# Substitutions in a minibinder against a bacterial GNAT acetyltransferase

The target was a bacterial N-acetyltransferase of the GNAT family, possibly a single domain of the full protein. The site in question spanned helices, loops and a short stretch of strand, and mixed aromatic side chains with many arginines.

Target sequence: MAAIEIHPATPERWSDLERLFGPNGANSGCWCMWWRLTRSEWSAARGAGARAMLKRLVKRGAPPPGLLAYVAGDCVGWCALAPRVDYPVLDRSRNLAPVDDAPVWSLTCFFVKRGWRRKGVTAALIAGAIAAAREAGAPMLEAYPWDPHGAKSSGTVFTGLASTFERLGFREVARRAPQRPILRLRL

Starting minibinder, 67 residues: MSYEIEKEGFWVIFQPFDFEGTMWEAFVLWKDDDGDEESMTVHFPAKIDEDNVEDFLDEAIEKAKNY

Co-folded model of the target and the binder:
């Protein structure tokens, strides 16, 4: 497989991100904004509003709201990366509420283009996020992957995104819901 | 409290996300046309209970079909 290149989501790359997310806005018109919005804001903005909000974040920069993965010039993946304070939804979650007062940057949302899933794109995005967070001086990364532990799906040994983070050095620091561990990496 | 329902080849777990249960998330698992396992998360800014969960199940399945 060709090398996976990771780039920040800069204004010049907005059209690539827009094309990646497509008419569905990644997942149900979310444009990865649900993590950043209150319940009422999300209900009102889903779709075109969320797209406009994400576009504004990309245009403003400092920092870019996430990273893009490319293979042979094609944009095939995205991850959201920002200081945890940019994701107020996390503080309202019974399962993802703060573990402690440590300042962290959060990895909250991944999207991989159909046809490119299970081909290392997520792992490359996480590695790129580690590098970007270190360069930005972040002291620690935090992530909230699905772990289908206890899931009833027959024949599924889907270790999920949690095992990918663990192979890249993240360690579990809390598990308030069986499928939603909180993982951290000191930088 | 959570709900676990299988319909049309989709396996879906609903659980509350926030402290007051006014935001719910659904973990959706299915096999795609090639037989590979797929999953996604859908978020619902609504209270879900046994009286309305089937409506949200249908919505989650429709979203998964377009994923």
């Amino acid at each position: 497989m060709a090398a996976i290149e990771i780039h920040p989501a800069t204004p010049e790359r907005w059209s690539d991100l827009e094309r990646l997310f497509g008419p569905n806005g990644a997942n149900s018109g979310c444009w990865c904004m649900w993590w950043r919005l209150t319940r009422s804001e999300w209900s009102a903005a889903r779709g075109a509003g969320a797209r406009a909000m994400l576009k504004r974040l990309v245009k403003r920069g400092a920092p870019p709201p996430g990273l893009l993965a490319y293979v042979a010039g094609d944009c095939v993946g995205w991850c959201a990366l920002a200081p945890r304070v940019d994701y107020p939804v996390l503080d309202r979650s019974r399962n993802l509420a703060p573990v402690d007062d440590a300042p962290v940057w959060s990895l909250t949302c991944f999207f991989v283009k159909r046809g490119w899933r299970r081909k290392g794109v997520t792992a490359a995005l996480i590695a790129g996020a580690i590098a970007a967070a270190r360069e930005a001086g972040a002291p620690m990364l935090e992530a909230y992957p699905w772990d289908p532990h206890g899931a009833k799906s027959s024949g599924t040994v889907f270790t999920g995104l949690a095992s990918t983070f663990e192979r890249l050095g993240f360690r579990e620091v809390a598990r308030r819901a069986p499928q939603r561990p909180i993982l951290r990496l000191r930088l | 409290m959570s709900y676990e329902i299988e319909k049309e080849g989709f396996w879906v777990i609903f659980q509350p996300f926030d402290f007051e249960g006014t935001m719910w998330e659904a973990f959706v698992l299915w096999k795609d046309d090639d037989g590979d396992e797929e999953s996604m998360t859908v978020h619902f800014p609504a209270k879900i209970d046994e009286d309305n969960v089937e409506d949200f199940l249908d919505e989650a399945i429709e979203k998964a079909k377009n994923y």

All structures and binding outcomes here were predicted from models, and none was measured. Each mutant was compared with the parent, the best design up to that point. The first parent was the starting design, which the models could not place reliably on the target.

## Glu37→Pro

Glu37→Pro, in the binder's fourth strand, was computed to be unfavorable. Proline removes a charge and a backbone hydrogen-bond donor, which may have disturbed the sheet. Neither design had a dependable pose to explain the result.

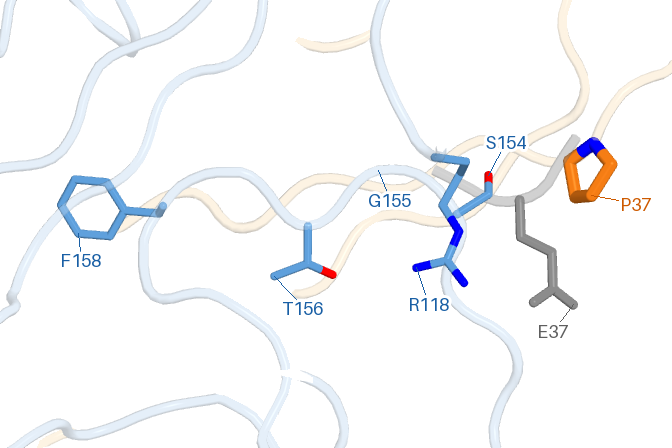
Glu37→Pro with target Arg118, Thr156 and Phe158; in close-ups, the old side chain is gray, the new one orange and target residues blue. Only one of the repeated predictions is pictured each time, with dashes for its possible hydrogen bonds; the text goes by what most predictions agree on, which may be fewer bonds.

## Gly21→Lys and Glu25→Gln

Combining Gly21→Lys in a loop with Glu25→Gln in the third strand gave a mutant inferior by the score. Both made the binder less negative, perhaps a poor match for an arginine-rich site, but placement remained uncertain.

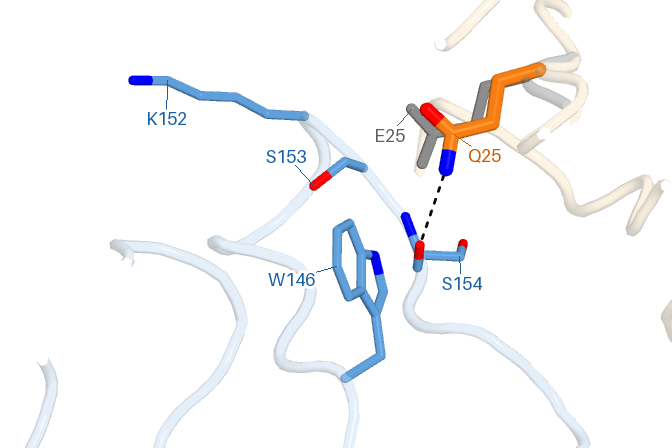
Glu25→Gln with target Trp146 and Lys152, the old binder laid onto the new pose.

## Trp11→Arg

Trp11→Arg left the score essentially unchanged. Trading a large ring for a positive charge in the second strand did not settle the binding mode, so the parent stayed.

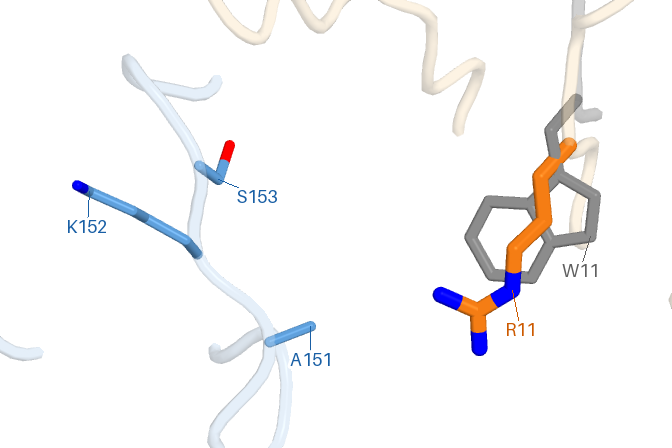
Trp11→Arg with target Ala151, Lys152 and Ser153.

## Ser39→Gly and Val42→Ile

The fourth-strand pair Ser39→Gly and Val42→Ile was computed to be about neutral and was not kept. One removed a side chain and the other added a carbon, without a credible complex emerging.

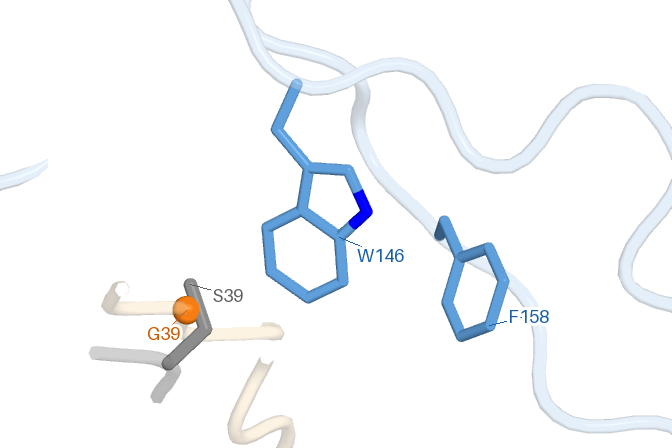
Ser39→Gly with target Trp146 and Phe158.

## Phe17→Val

With Phe17→Val, the mutant scored about level with the parent. A small, branched hydrophobic group replaced the ring in this binder loop, and the pose stayed unresolved.

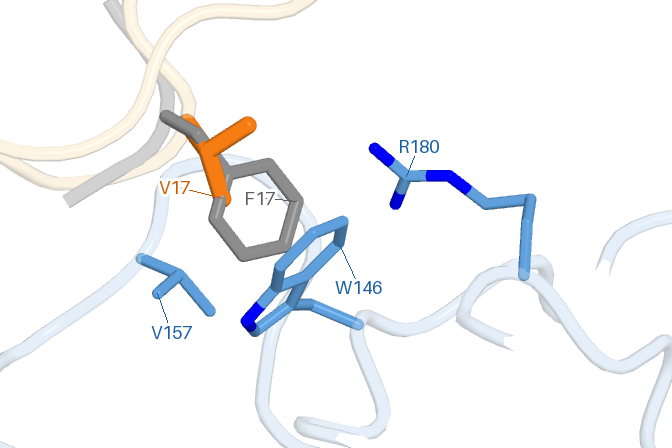
Phe17→Val with target Trp146, Val157 and Arg180, the old binder laid onto the new pose.

## Glu4→Gln and Thr22→Tyr

Glu4→Gln and Thr22→Tyr together were computed to be unfavorable. The first strand lost a negative charge and a loop gained a bulky ring, but no trustworthy contacts showed which mattered.

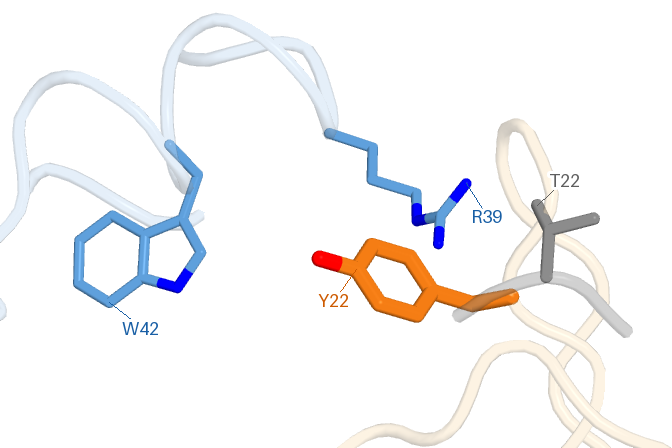
Thr22→Tyr with target Arg39 and Trp42.

## Phe27→Glu

Phe27→Glu was inferior by the score. Glutamate favors strands less than phenylalanine and offers less nonpolar surface. Either could have hurt in the third strand, though the uncertain pose confirmed neither.

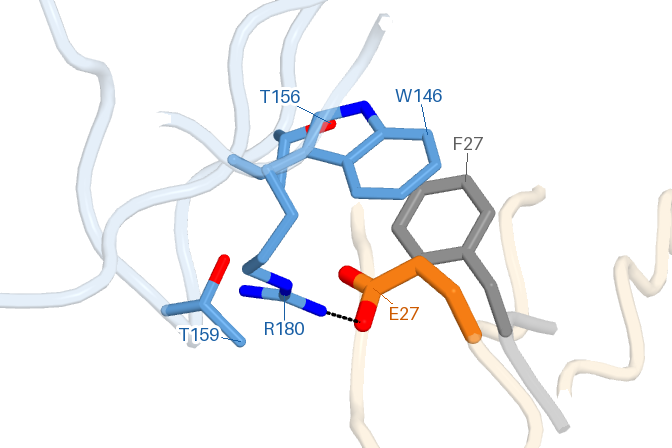
Phe27→Glu with target Trp146, Thr159 and Arg180.

## Gln15→Trp

The computed effect of Gln15→Trp was unfavorable. A rigid ring system replaced a flexible amide in the second strand, and the binder still had no well-defined position on the target.

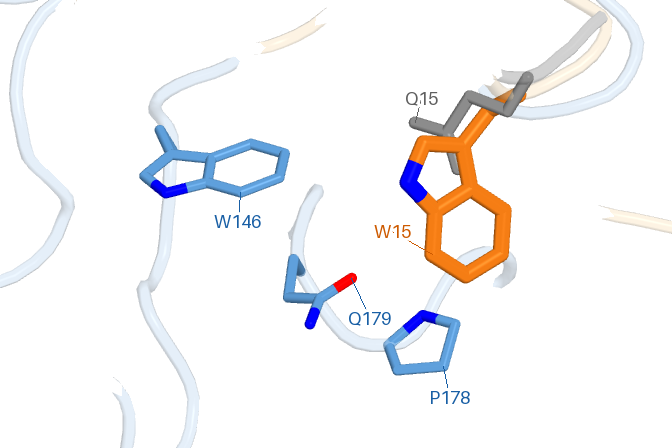
Gln15→Trp with target Trp146, Pro178 and Gln179.

## Phe17→Tyr and Glu37→Asp

Pairing Phe17→Tyr with Glu37→Asp was inferior by the score. These conservative substitutions added a hydroxyl to the loop and shortened an acid in the fourth strand. No reliable contacts accounted for the decline.

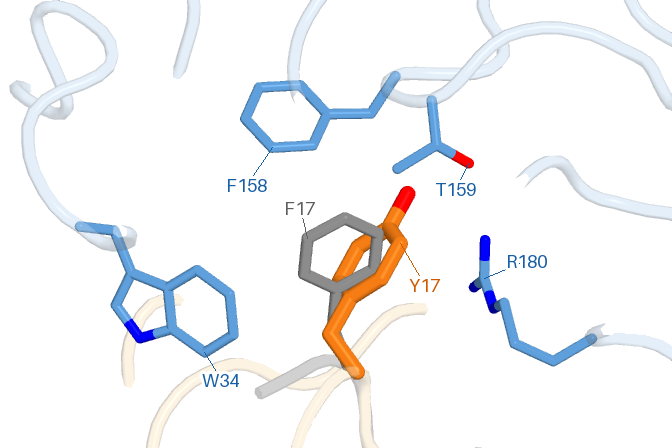
Phe17→Tyr with target Trp34, Phe158 and Arg180, the old binder laid onto the new pose.

## Trp11→Leu

Trp11→Leu made no appreciable difference to the score and was set aside. Like arginine, leucine left the pose in doubt, so the tie said little about this position's role in a docked binder.

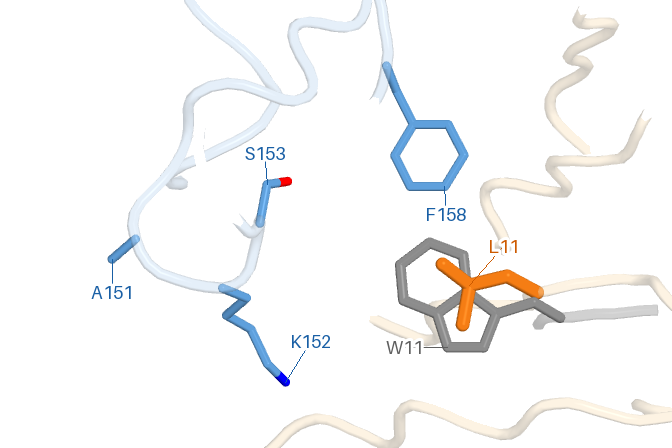
Trp11→Leu with target Lys152 and Phe158.

## Glu25→Leu

Glu25→Leu was computed to be unfavorable, again without a secure pose. Both mutants that removed this acid had fallen behind, suggesting that its charge was useful, although only this one tested the position alone.

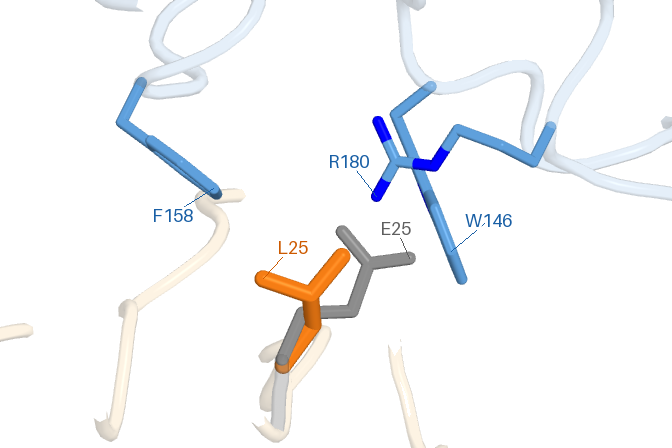
Glu25→Leu with target Trp146, Phe158 and Arg180, the old binder laid onto the new pose.

## Gln15→Asn and Phe17→Met

By the score, Gln15→Asn with Phe17→Met was inferior. It shortened the second-strand amide and put a flexible chain in place of the loop's ring. The complex was too uncertain to show why this hurt.

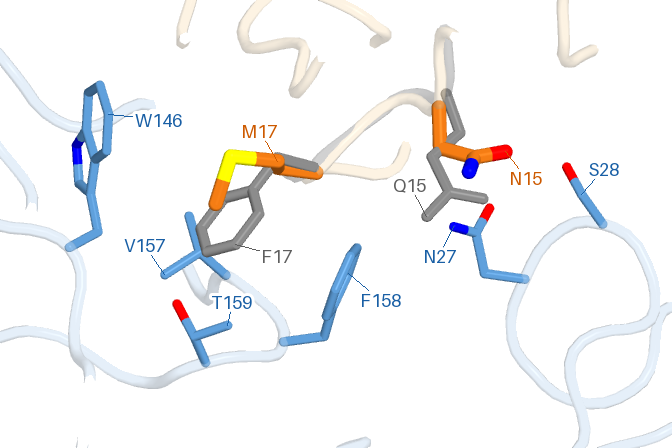
Gln15→Asn and Phe17→Met with target Asn27, Trp146 and Phe158, the old binder laid onto the new pose.

## Phe17→Glu

Phe17→Glu was computed to be unfavorable and also failed to dock convincingly. Since valine had been neutral here, the loop may have tolerated losing its ring better than gaining a charge.

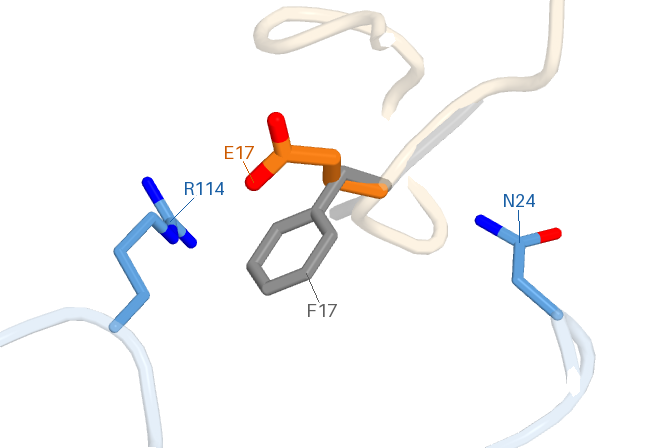
Phe17→Glu with target Asn24 and Arg114, the old binder laid onto the new pose.

## Ala46→Ile

Ala46→Ile produced a mutant inferior by the score. It added hydrophobic bulk just past the fourth strand, but no dependable interface was available to explain the loss.

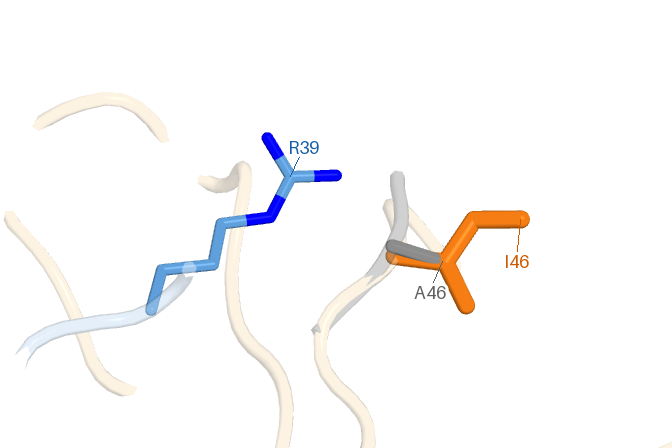
Ala46→Ile with target Arg39.

## Pro45→Leu

Pro45→Leu was computed to be strongly favorable, and this mutant became the parent. The binder now took up a credible pose, with Leu45, at the end of its fourth strand, nestled against target Trp34, Arg39, Trp42 and Ser43.

Leucine reaches farther than proline and can fit against tryptophan rings and the nonpolar stem of an arginine, so it plausibly anchored the binder on this helical patch. It also restored a backbone NH, which may have helped the strand. The substitution was made alone, so the gain belonged to it.

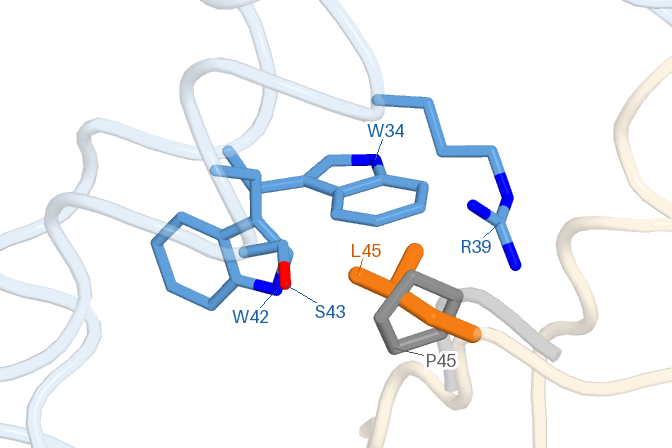
Pro45→Leu with target Trp34, Arg39, Trp42 and Ser43.

## Phe17→Tyr and Phe27→Trp

Adding Phe17→Tyr and Phe27→Trp gave a mutant far inferior by the score. Binder Phe17 had lain against target Trp34, Trp35, Val89 and Ser93, with its backbone hydrogen-bonded to Ser93 and to the backbone of Arg94. Tyrosine gained a hydrogen bond to the Val89 backbone but lost the Trp35 contact and the bond to Ser93. At binder position 27, either ring rested on target Trp146.

The pose shifted: binder Leu45 left target Trp34, and binder Glu4 lost its hydrogen bond to the backbone of target Lys152. The larger rings may have pried the anchor loose, though neither could be blamed individually.

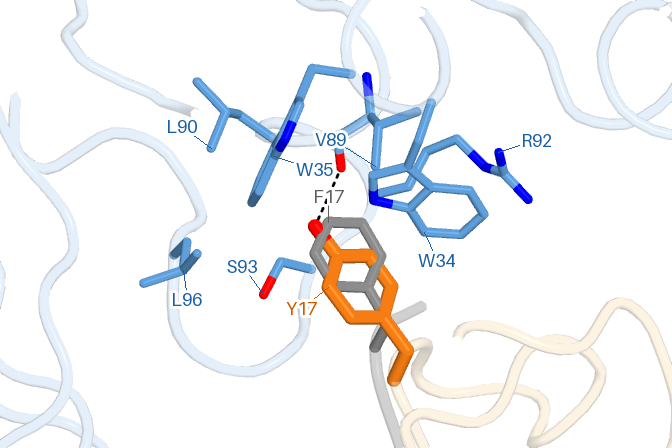
Phe17→Tyr with target Trp34, Trp35, Val89 and Ser93.

## Met40→Leu and Leu45→Phe

Met40→Leu with Leu45→Phe, both in the fourth strand, was computed to be strongly unfavorable. Binder Leu40 sat against target Asn27, which methionine had only grazed. Phe45 kept target Trp34, Arg39 and Trp42 but lost Ser43.

Elsewhere, binder Gln15 and Glu25 came away from target Trp146, and binder Met23 from target Arg39. New contacts with target Asn95, Leu96 and Gln179 evidently did not compensate. A rigid ring may have seated less well than leucine at position 45, but the accompanying substitution left this unproven.

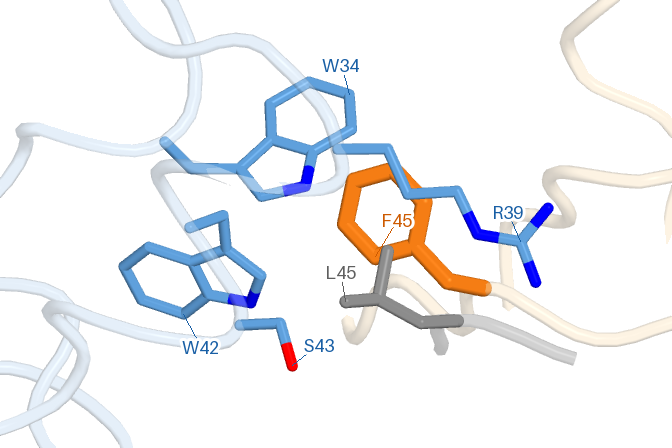
Leu45→Phe with target Trp34, Arg39, Trp42 and Ser43.

## Gln15→Leu and Phe17→Thr

Gln15→Leu with Phe17→Thr was superior by the score, and both were carried forward. Binder Gln15 had hydrogen-bonded to target Asn95 and Gln179 while touching Trp146. Leucine gave up those bonds for broader packing against Asn95, Trp146, Ala177 and Arg180.

Binder Thr17 lost the contacts with target Val89 and Ser93. It kept Trp34, Trp35 and the backbone pairing with Arg94, and added a hydrogen bond to Trp34.

Binder Trp11 also gained contact with target Lys152, and binder Ile13 with target Trp146 and Pro148, while binder Glu4 and His43 lost hydrogen bonds to the Lys152 backbone and Trp34, respectively. Better nonpolar packing along the second strand may have outweighed the lost bonds, although neither substitution was tested alone.

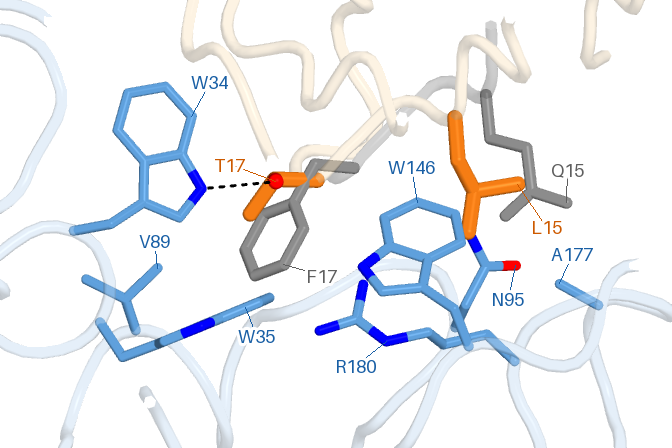
Gln15→Leu and Phe17→Thr with target Trp34, Trp35, Asn95, Trp146, Ala177 and Arg180.

## The resulting design

The best design carried Gln15→Leu, Phe17→Thr and Pro45→Leu. It was far superior to the start by the score, and its interface was predicted with confidence.

Final sequence: MSYEIEKEGFWVIFLPTDFEGTMWEAFVLWKDDDGDEESMTVHFLAKIDEDNVEDFLDEAIEKAKNY

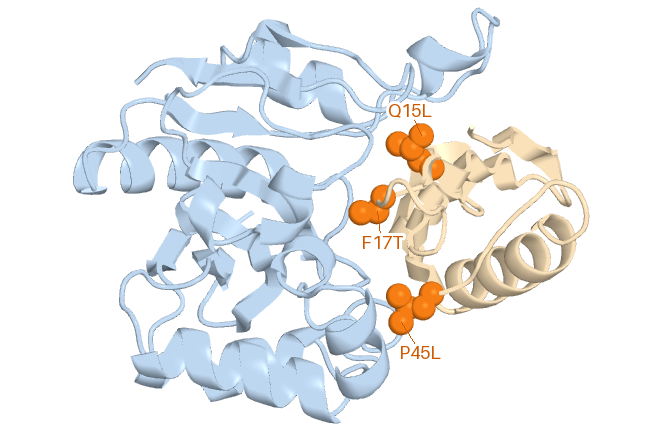
The whole final complex, with the target pale blue, the binder pale orange and side chains that differ from the start as orange spheres.

## What the predictions favored against this target

The predictions favored nonpolar packing around the target's tryptophans. The clearest case was binder Leu45, beside target Trp34 and Trp42. Binder Ile13, Leu15 and Phe27 covered target Trp146, while binder Trp11 and Leu29 met target Phe158. Alongside Leu15, the small, polar Thr17 suited target Trp34 and Trp35.

Acidic side chains complemented the arginines. Binder Glu25 formed a salt bridge with target Arg180, and binder Asp32, Asp36 and Glu38 with target Arg118. Binder Glu37 hydrogen-bonded to the backbone of target Thr159 and Gly160. These roles were read from the final model, and most were never tested by substitution.

The predictions argued against proline at binder position 45 and, as pairs, against Tyr17 with Trp27 and Leu40 with Phe45. More tentatively, because those mutants lacked reliable poses, they disfavored removing Glu25, placing proline at 37, glutamate at 17 or 27, tryptophan at 15 or isoleucine at 46. Overall, they favored moderately sized side chains against the target's tryptophans, with acids within reach of its arginines.